# Case Study: A Minibinder Against a Bacterial DUF4240 Domain-Containing Protein

The target is a bacterial DUF4240 domain-containing protein; the sequence shown may be one domain of it.

Target sequence: MKKDASKLMTEEKFWTIIENSNRGRNLKECLTPLSEEELFGFIYWWRHFCNISYRQDLWAVAYVVLGGCSDDGFDYFRFWLISRGRKIFEKALEDVDSLCDVFSELEDPEGDDYPEQELLDYVAMEILNERAGEDDYYYVLEENYLLPSYTHEIEFEWDEDDEESIRKICPRTFDKWKDNDVF

Starting design, the first template: SIKHKRDKLYGLAKKMLKKMKENGVDEKIVEKFSKLLAEFKEAIEKLDFEKAQKVFEELYGIVVFVYENTKNEKFKEIAKKFFKNVEKVIKRYQ

Modelled complex:
């Protein structure tokens, strides 16, 4: 019987770590003092939030801002979104169009704050691999713990060739960010 | 992912095709660009990155050609943005 990784770290501690990471820039430093079990708990919550943000409406926002958004691009967008902290993340789930203002306030939109942050997904597992001296320590976690699914099927309500279908989902973001020169 | 860089370049080229049509670029050039764009997408999906690179170089060359020969100042600025954005993608996703 696999163990429940959600009990290895509280949701509140997860978000405290994220918020102390300076928008992800220092995530490795924040995670390095953690025990193996705490790192497993962090990975649980990271995957949990990646999973619940895997939504067609958030994808429409990413598509508009980034001028297109592949499956990989949407993964990296969601890693970025988590790194913005609990308040921004929860508000985006309630109203995806709230991100319109977030994009306006980025300090380094073409660099450190760019809304695709692939490497954040690897940090906790890389620490675990380094400690174990193994490249695939991840299998230990999967063999012993129940983890959230990384992806699932979604049905789109928008079409890239139907601009009104996109604008209907996120009108403020569409009006301000479509064809922008920043991202 | 190595495919991600090519997906970003495809998005830039697709947007450029739309801008060419909107700014009155010669229909024969638009047709050639459109065919190459389809070839680029196909090569990316087949993970044929050698062909994808060759096709993208042709797409880029067409934009350079139109940039150098157009009297449309609005399109010149659009082309400059395309070149800048391609450079950004290449640097970001080395």

Binding was never tested in the laboratory: every structure and every outcome below is computed, not measured.

1. The mutant S1L/K8A/K14E/K15A ranks far lower than the template, which stays in place. Ser1 sits in the binder's leading loop and hydrogen-bonds to target Asp72, with a backbone hydrogen bond to target Tyr76. The other three positions lie on binder helix 1, where Lys8 pairs with target Glu116 and hydrogen-bonds to Tyr114, Lys14 pairs with Glu160, and Lys15 pairs with Asp179. The model finds no trustworthy placement for the mutant, so its new contacts are unknown. A likely reason is the loss of positive charge opposite target acids, with K14E even reversing it.

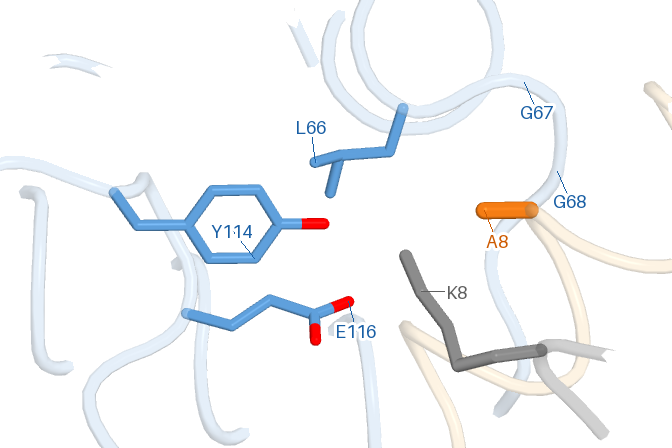
Close-up of K8A laid onto the earlier design's pose, with the old side chain gray, the new one orange and target residues including Tyr114 and Glu116 blue. Here and below, any dashes link polar atoms that lie close in one sampled model; only those that persist from model to model count as bonds in the text.

2. With K14I/K81E, the modelled interface deteriorates severely, and the starting design remains the template. Binder Lys14, on helix 1, forms a salt bridge with target Glu160; binder Lys81, on helix 4, packs against target Asp181 and forms a salt bridge with it. The mutant's pose is too uncertain to show what replaces these contacts. Isoleucine cannot form a salt bridge, and glutamate would probably repel Asp181, though the two effects cannot be separated here.

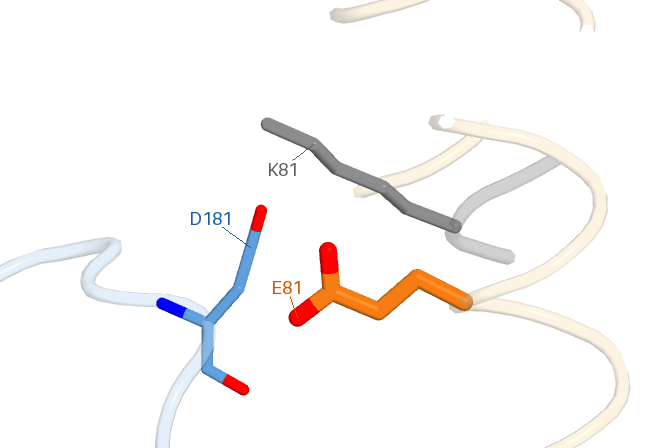
Close-up of K81E near target Asp181.

3. The mutant S1T/D7F/K8R/K81E is a much poorer predicted binder, and the template does not change. In the template, Ser1 hydrogen-bonds to target Asp72, Asp7 on helix 1 packs against target Ser70, Lys8 engages Tyr114 and Glu116, and Lys81 pairs with Asp181. No reliable pose emerges for the mutant. S1T keeps a hydroxyl and K8R keeps a positive charge, so the charge reversal in K81E is a plausible contributor, but D7F may matter as well.

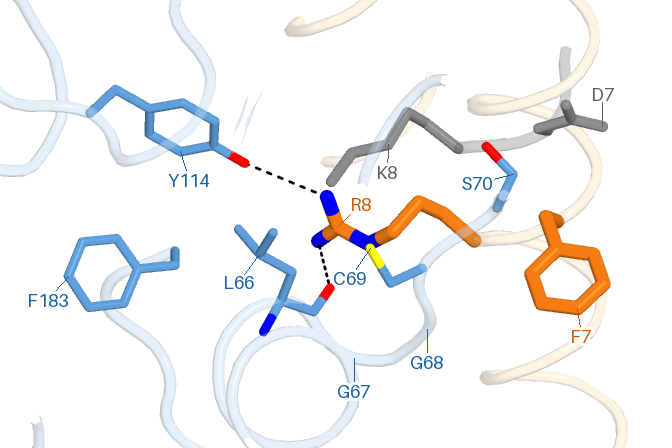
Close-up of K8R and D7F, with target residues including Ser70, Tyr114 and Phe183.

4. K8I/K81H ranks far below the template, which is retained. Both mutations replace a lysine that faces target acid: Lys8 pairs with Glu116 and also hydrogen-bonds to Tyr114, while Lys81 pairs with Asp181. The model cannot place the mutant with confidence. The probable cost is electrostatic, since isoleucine is uncharged and histidine is usually only partly charged at neutral pH.

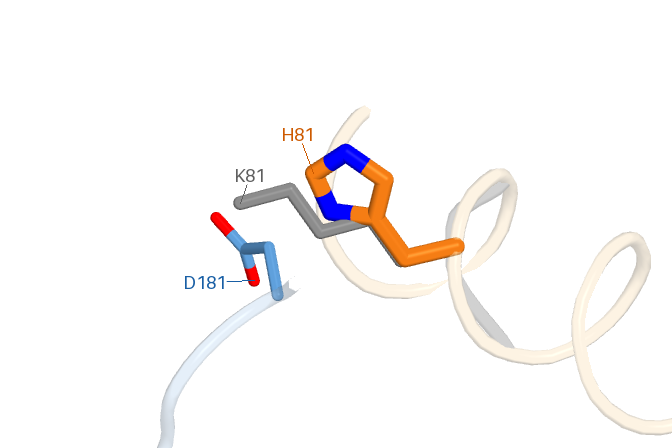
Close-up of K81H laid onto the earlier design's pose, near target Asp181.

5. For G11H/R92I, the modelled interface deteriorates plainly, though not drastically, and the template stands. Gly11, on helix 1, makes only slight contact with target Gly67; His11 packs against target Tyr63 and Gly68. On helix 4, the Arg92 side chain hydrogen-bonds to the backbone of target Glu110 and packs on Tyr114, whereas Ile92 has only marginal contact with Glu110. The loss at position 92 may outweigh the new contacts at position 11, because isoleucine has no polar group to replace arginine's hydrogen bond.

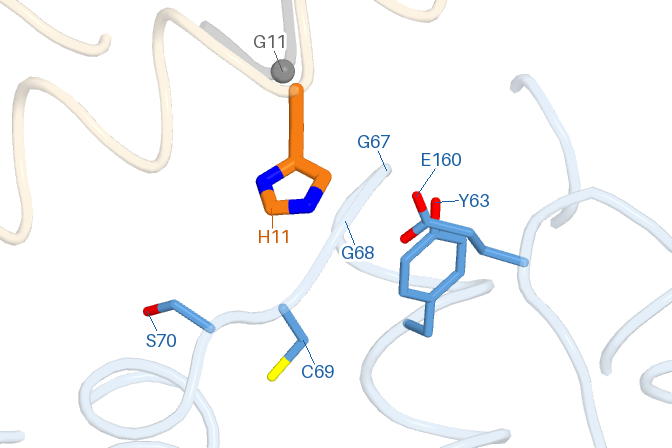
Close-up of G11H, with target residues including Tyr63, Gly68 and Ser70.

6. The mutant K15R/K19R/K81N/R92E is a far poorer predicted binder, so the starting design is still the template. Binder Lys15 pairs with target Asp179, which Lys19 only grazes; Lys81 pairs with Asp181, and Arg92 engages Glu110 and Tyr114. The mutant's contacts cannot be read, for want of a dependable pose. Arginine preserves the charge at positions 15 and 19, so suspicion falls more naturally on K81N and R92E, which remove or reverse it.

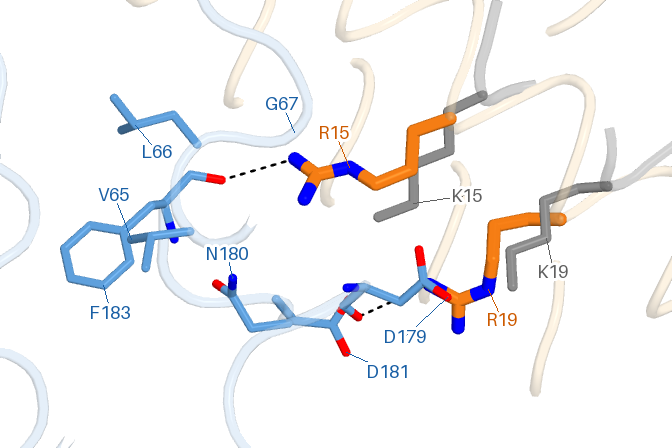
Close-up of K15R and K19R, with target residues including Asp179, Asn180 and Asp181.

7. H4I/G11N/K15Y/K88I ranks far lower, leaving the template as it was. Binder His4, on helix 1, packs against target Asp72 and Tyr76 and hydrogen-bonds to Glu116. Gly11 has slight contact with Gly67, Lys15 pairs with Asp179, and Lys88, on helix 4, pairs with Glu110. The mutant settles into no convincing pose. Three polar or charged partners of target acids disappear together, which probably hurts, but no single mutation can be blamed.

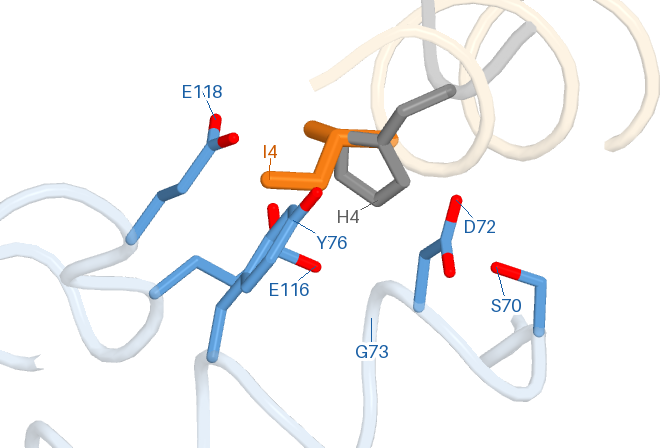
Close-up of H4I laid onto the earlier design's pose, with target residues including Asp72, Tyr76 and Glu116.

8. In the K88M/Y93E mutant, the modelled interface deteriorates severely; the template is kept. Both positions are on helix 4, where Lys88 forms a salt bridge with target Glu110 and Tyr93 hydrogen-bonds to target Glu116. What the new side chains would touch is unclear, as the predicted placement is unreliable. Methionine has no charge to offer Glu110, and Glu93 would probably be repelled by Glu116.

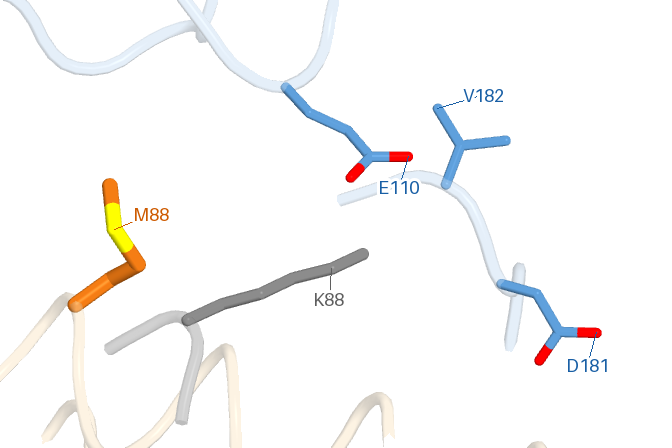
Close-up of K88M, with target residues Glu110, Asp181 and Val182.

9. S1I/K18E is a much poorer predicted binder than the template, which goes forward unaltered. Ser1 bonds to target Asp72 and, through its backbone, to Tyr76. Lys18, on helix 1, pairs with target Glu163 but also lies near Lys178, a like charge. The mutant has no firmly predicted pose. Glu18 might have suited Lys178, yet it would face Glu163 with the wrong charge, while isoleucine lacks serine's hydroxyl.

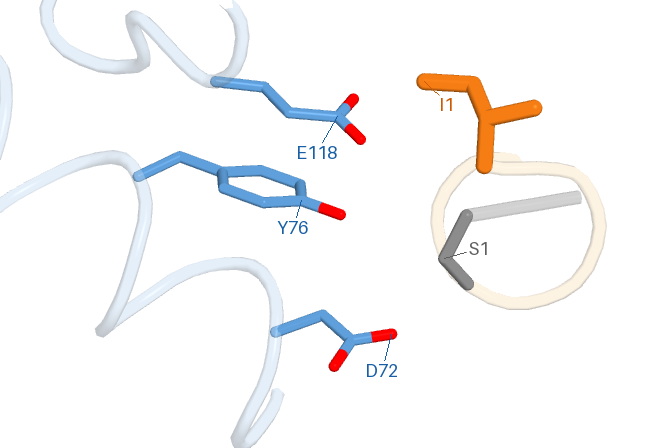
Close-up of S1I, with target residues Asp72, Tyr76 and Glu118.

10. K19V/K88Y ranks far below the template, which is unchanged. Lys19, on helix 1, has little contact with target Asp179, while Lys88, on helix 4, forms a salt bridge with Glu110. Again the model commits to no clear pose. Losing the charge at position 88 is the more obvious liability, since tyrosine is neutral and Lys19 contributes little contact, but the pair was not separated.

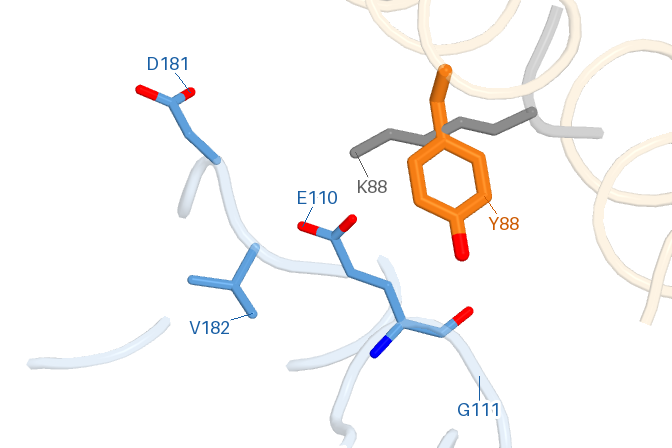
Close-up of K88Y, with target residues including Glu110 and Asp181.

11. The mutant G11F/N23Y ranks far higher and becomes the new template. Both positions are on helix 1. Gly11 only grazes target Gly67, whereas Phe11 packs against target Tyr63, Gly68, Cys69 and Ser70. Position 23 has no steady target contact before or after. The contacts therefore point to Phe11, whose broad aromatic side chain probably fills space that glycine leaves open, although N23Y was never tested apart.

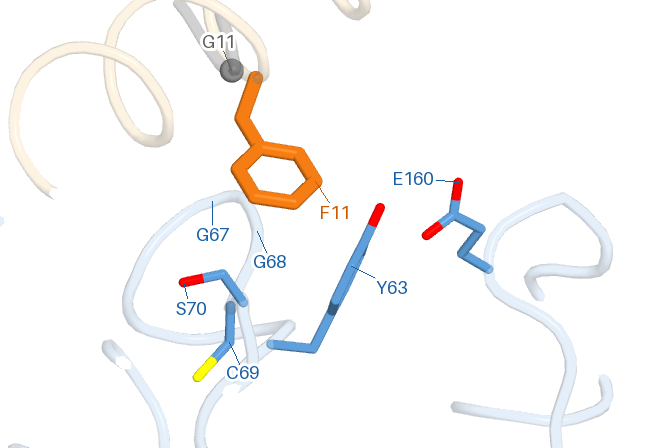
Close-up of G11F, with target residues including Tyr63, Gly68, Cys69 and Ser70.

12. With K5Y/R6Y/E57D/K80L, the modelled interface improves again, plainly rather than dramatically, and this mutant becomes the template. Positions 5 and 6 are on helix 1, 57 is on helix 3 and 80 is on helix 4. None has a steady target contact, either before or after mutation. The contacts do not explain the gain, and it cannot be assigned to any one of the four.

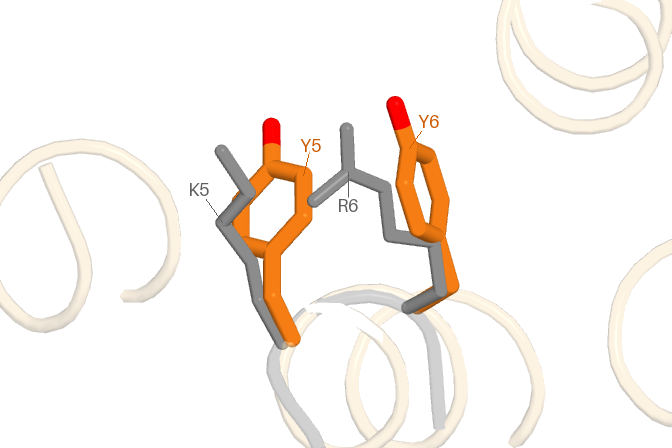
Close-up of K5Y and R6Y, with no target residue close enough to be drawn.

13. D7N/R92W is a poorer predicted binder, and the template from the previous paragraph holds. Binder Asp7 hydrogen-bonds to and packs against target Ser70, with Asp72 nearby as a like charge. Asn7 keeps both Ser70 contacts and removes that like charge. Trp92, however, has no steady contact, where Arg92 bonded to the Glu110 backbone and packed on Tyr114. Hydrogen bonds from Lys88 to the Asp181 backbone and from Tyr93 to Glu116 vanish too. Tryptophan's bulk and lack of charge probably suit position 92 badly.

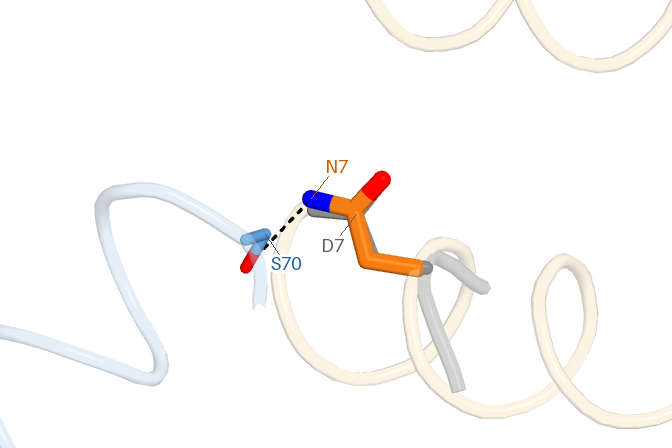
Close-up of D7N near target Ser70.

14. The D7Y/K8Q mutant ranks far lower, and the template is not replaced. Tyr7 still packs on target Ser70 but loses the hydrogen bond. Gln8 keeps a hydrogen bond to Glu116 but gives up the salt bridge and the bond to Tyr114. Elsewhere, Ser1 gains a hydrogen bond to Asp72 and His4 packs on that residue, while Tyr93 loses its bond to Glu116. Neutral glutamine is probably a weaker partner than lysine for this acid.

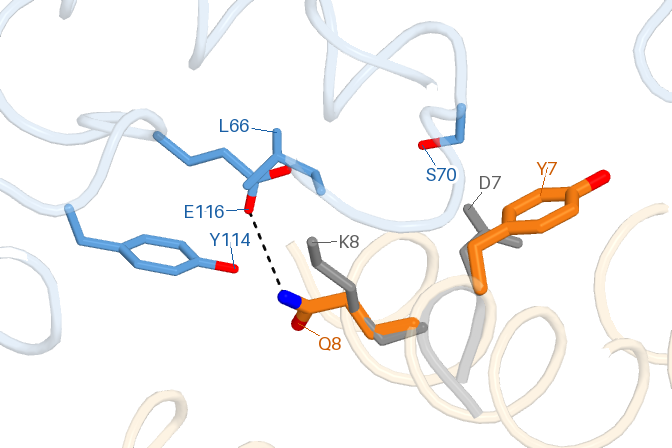
Close-up of K8Q and D7Y, with target residues Leu66, Ser70, Tyr114 and Glu116.

15. K8A/Y93D leaves a plainly worse modelled interface, and the template carries on. Lys8 and Tyr93 both engage target Glu116, and Lys8 also bonds to Tyr114; neither Ala8 nor Asp93 has a steady target contact. The backbone hydrogen bond from Ser1 to Glu118 is lost as well. Alanine is too short and nonpolar to replace lysine, and aspartate probably repels Glu116.

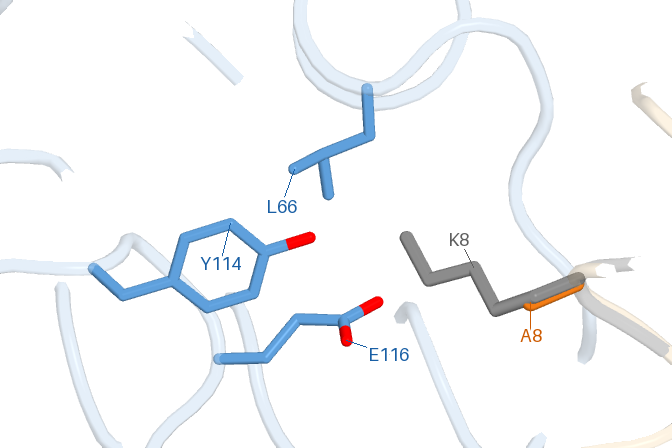
Close-up of K8A, with target residues Leu66, Tyr114 and Glu116.

16. The mutant S1G/H4M/K14M/K18Y is a far poorer predicted binder, and the template survives. Gly1 hardly meets target Glu118, losing Ser1's backbone hydrogen bond. Met4 packs on Asp72, Gly73, Tyr76 and Glu116, but His4's hydrogen bond to Glu116 is gone. Met14 packs on Glu160 without Lys14's salt bridges to Glu160 and Asp161, while Tyr18 gains a hydrogen bond to Asp161. Wider packing evidently does not make up for the losses, perhaps because methionine cannot answer the acids' charge.

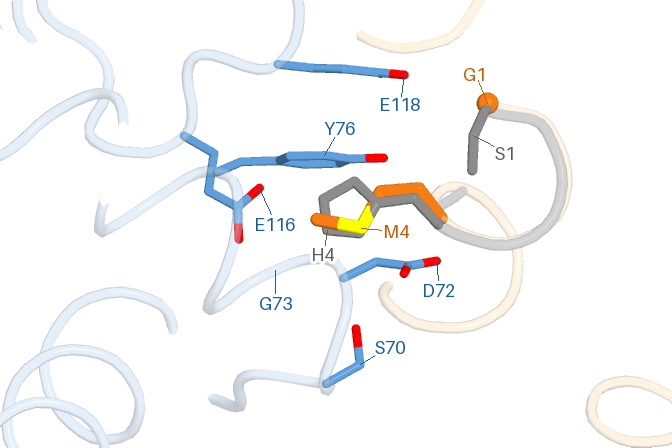
Close-up of H4M and S1G, with target residues including Asp72, Tyr76, Glu116 and Glu118.

The best design overall is the mutant from paragraph 12, which carries G11F/N23Y/K5Y/R6Y/E57D/K80L and ranks far higher than the starting design.

Final design: SIKHYYDKLYFLAKKMLKKMKEYGVDEKIVEKFSKLLAEFKEAIEKLDFEKAQKVFDELYGIVVFVYENTKNEKFKEIALKFFKNVEKVIKRYQ

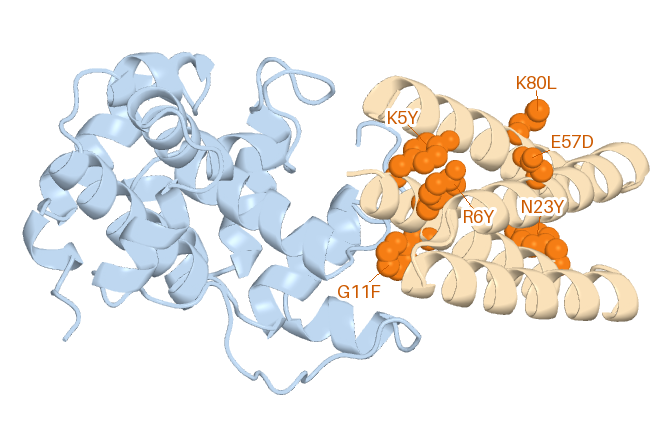
The whole final complex, with the target pale blue, the binder pale orange and the side chains that differ from the start shown as orange spheres.

**What this target wants from a binder**

The predictions favor a positively charged binder face against an acidic target surface. Lysines at binder positions 8, 14, 15, 81 and 88 and arginine at 92 meet target Glu116, Glu160 and Asp161, Asp179, Asp181, the Asp181 backbone, and Glu110 with Tyr114, respectively. Neutral or acidic replacements there always came with a lower rank. Even K8R and K15R sat in losing mutants, so charge alone may not suffice, but every mutation was tested in company.

Position 11 appears to want a large aromatic side chain: phenylalanine came with the largest gain, while histidine and asparagine appeared in losing mutants. Ser1, His4, Asp7 and Tyr93 supply polar contacts, and none of their replacements accompanied a gain. The predictions advise against acids at positions 81 and 93, and against trading a hydrogen bond or salt bridge for packing alone. Positions away from the interface can still matter, for reasons the contacts do not reveal.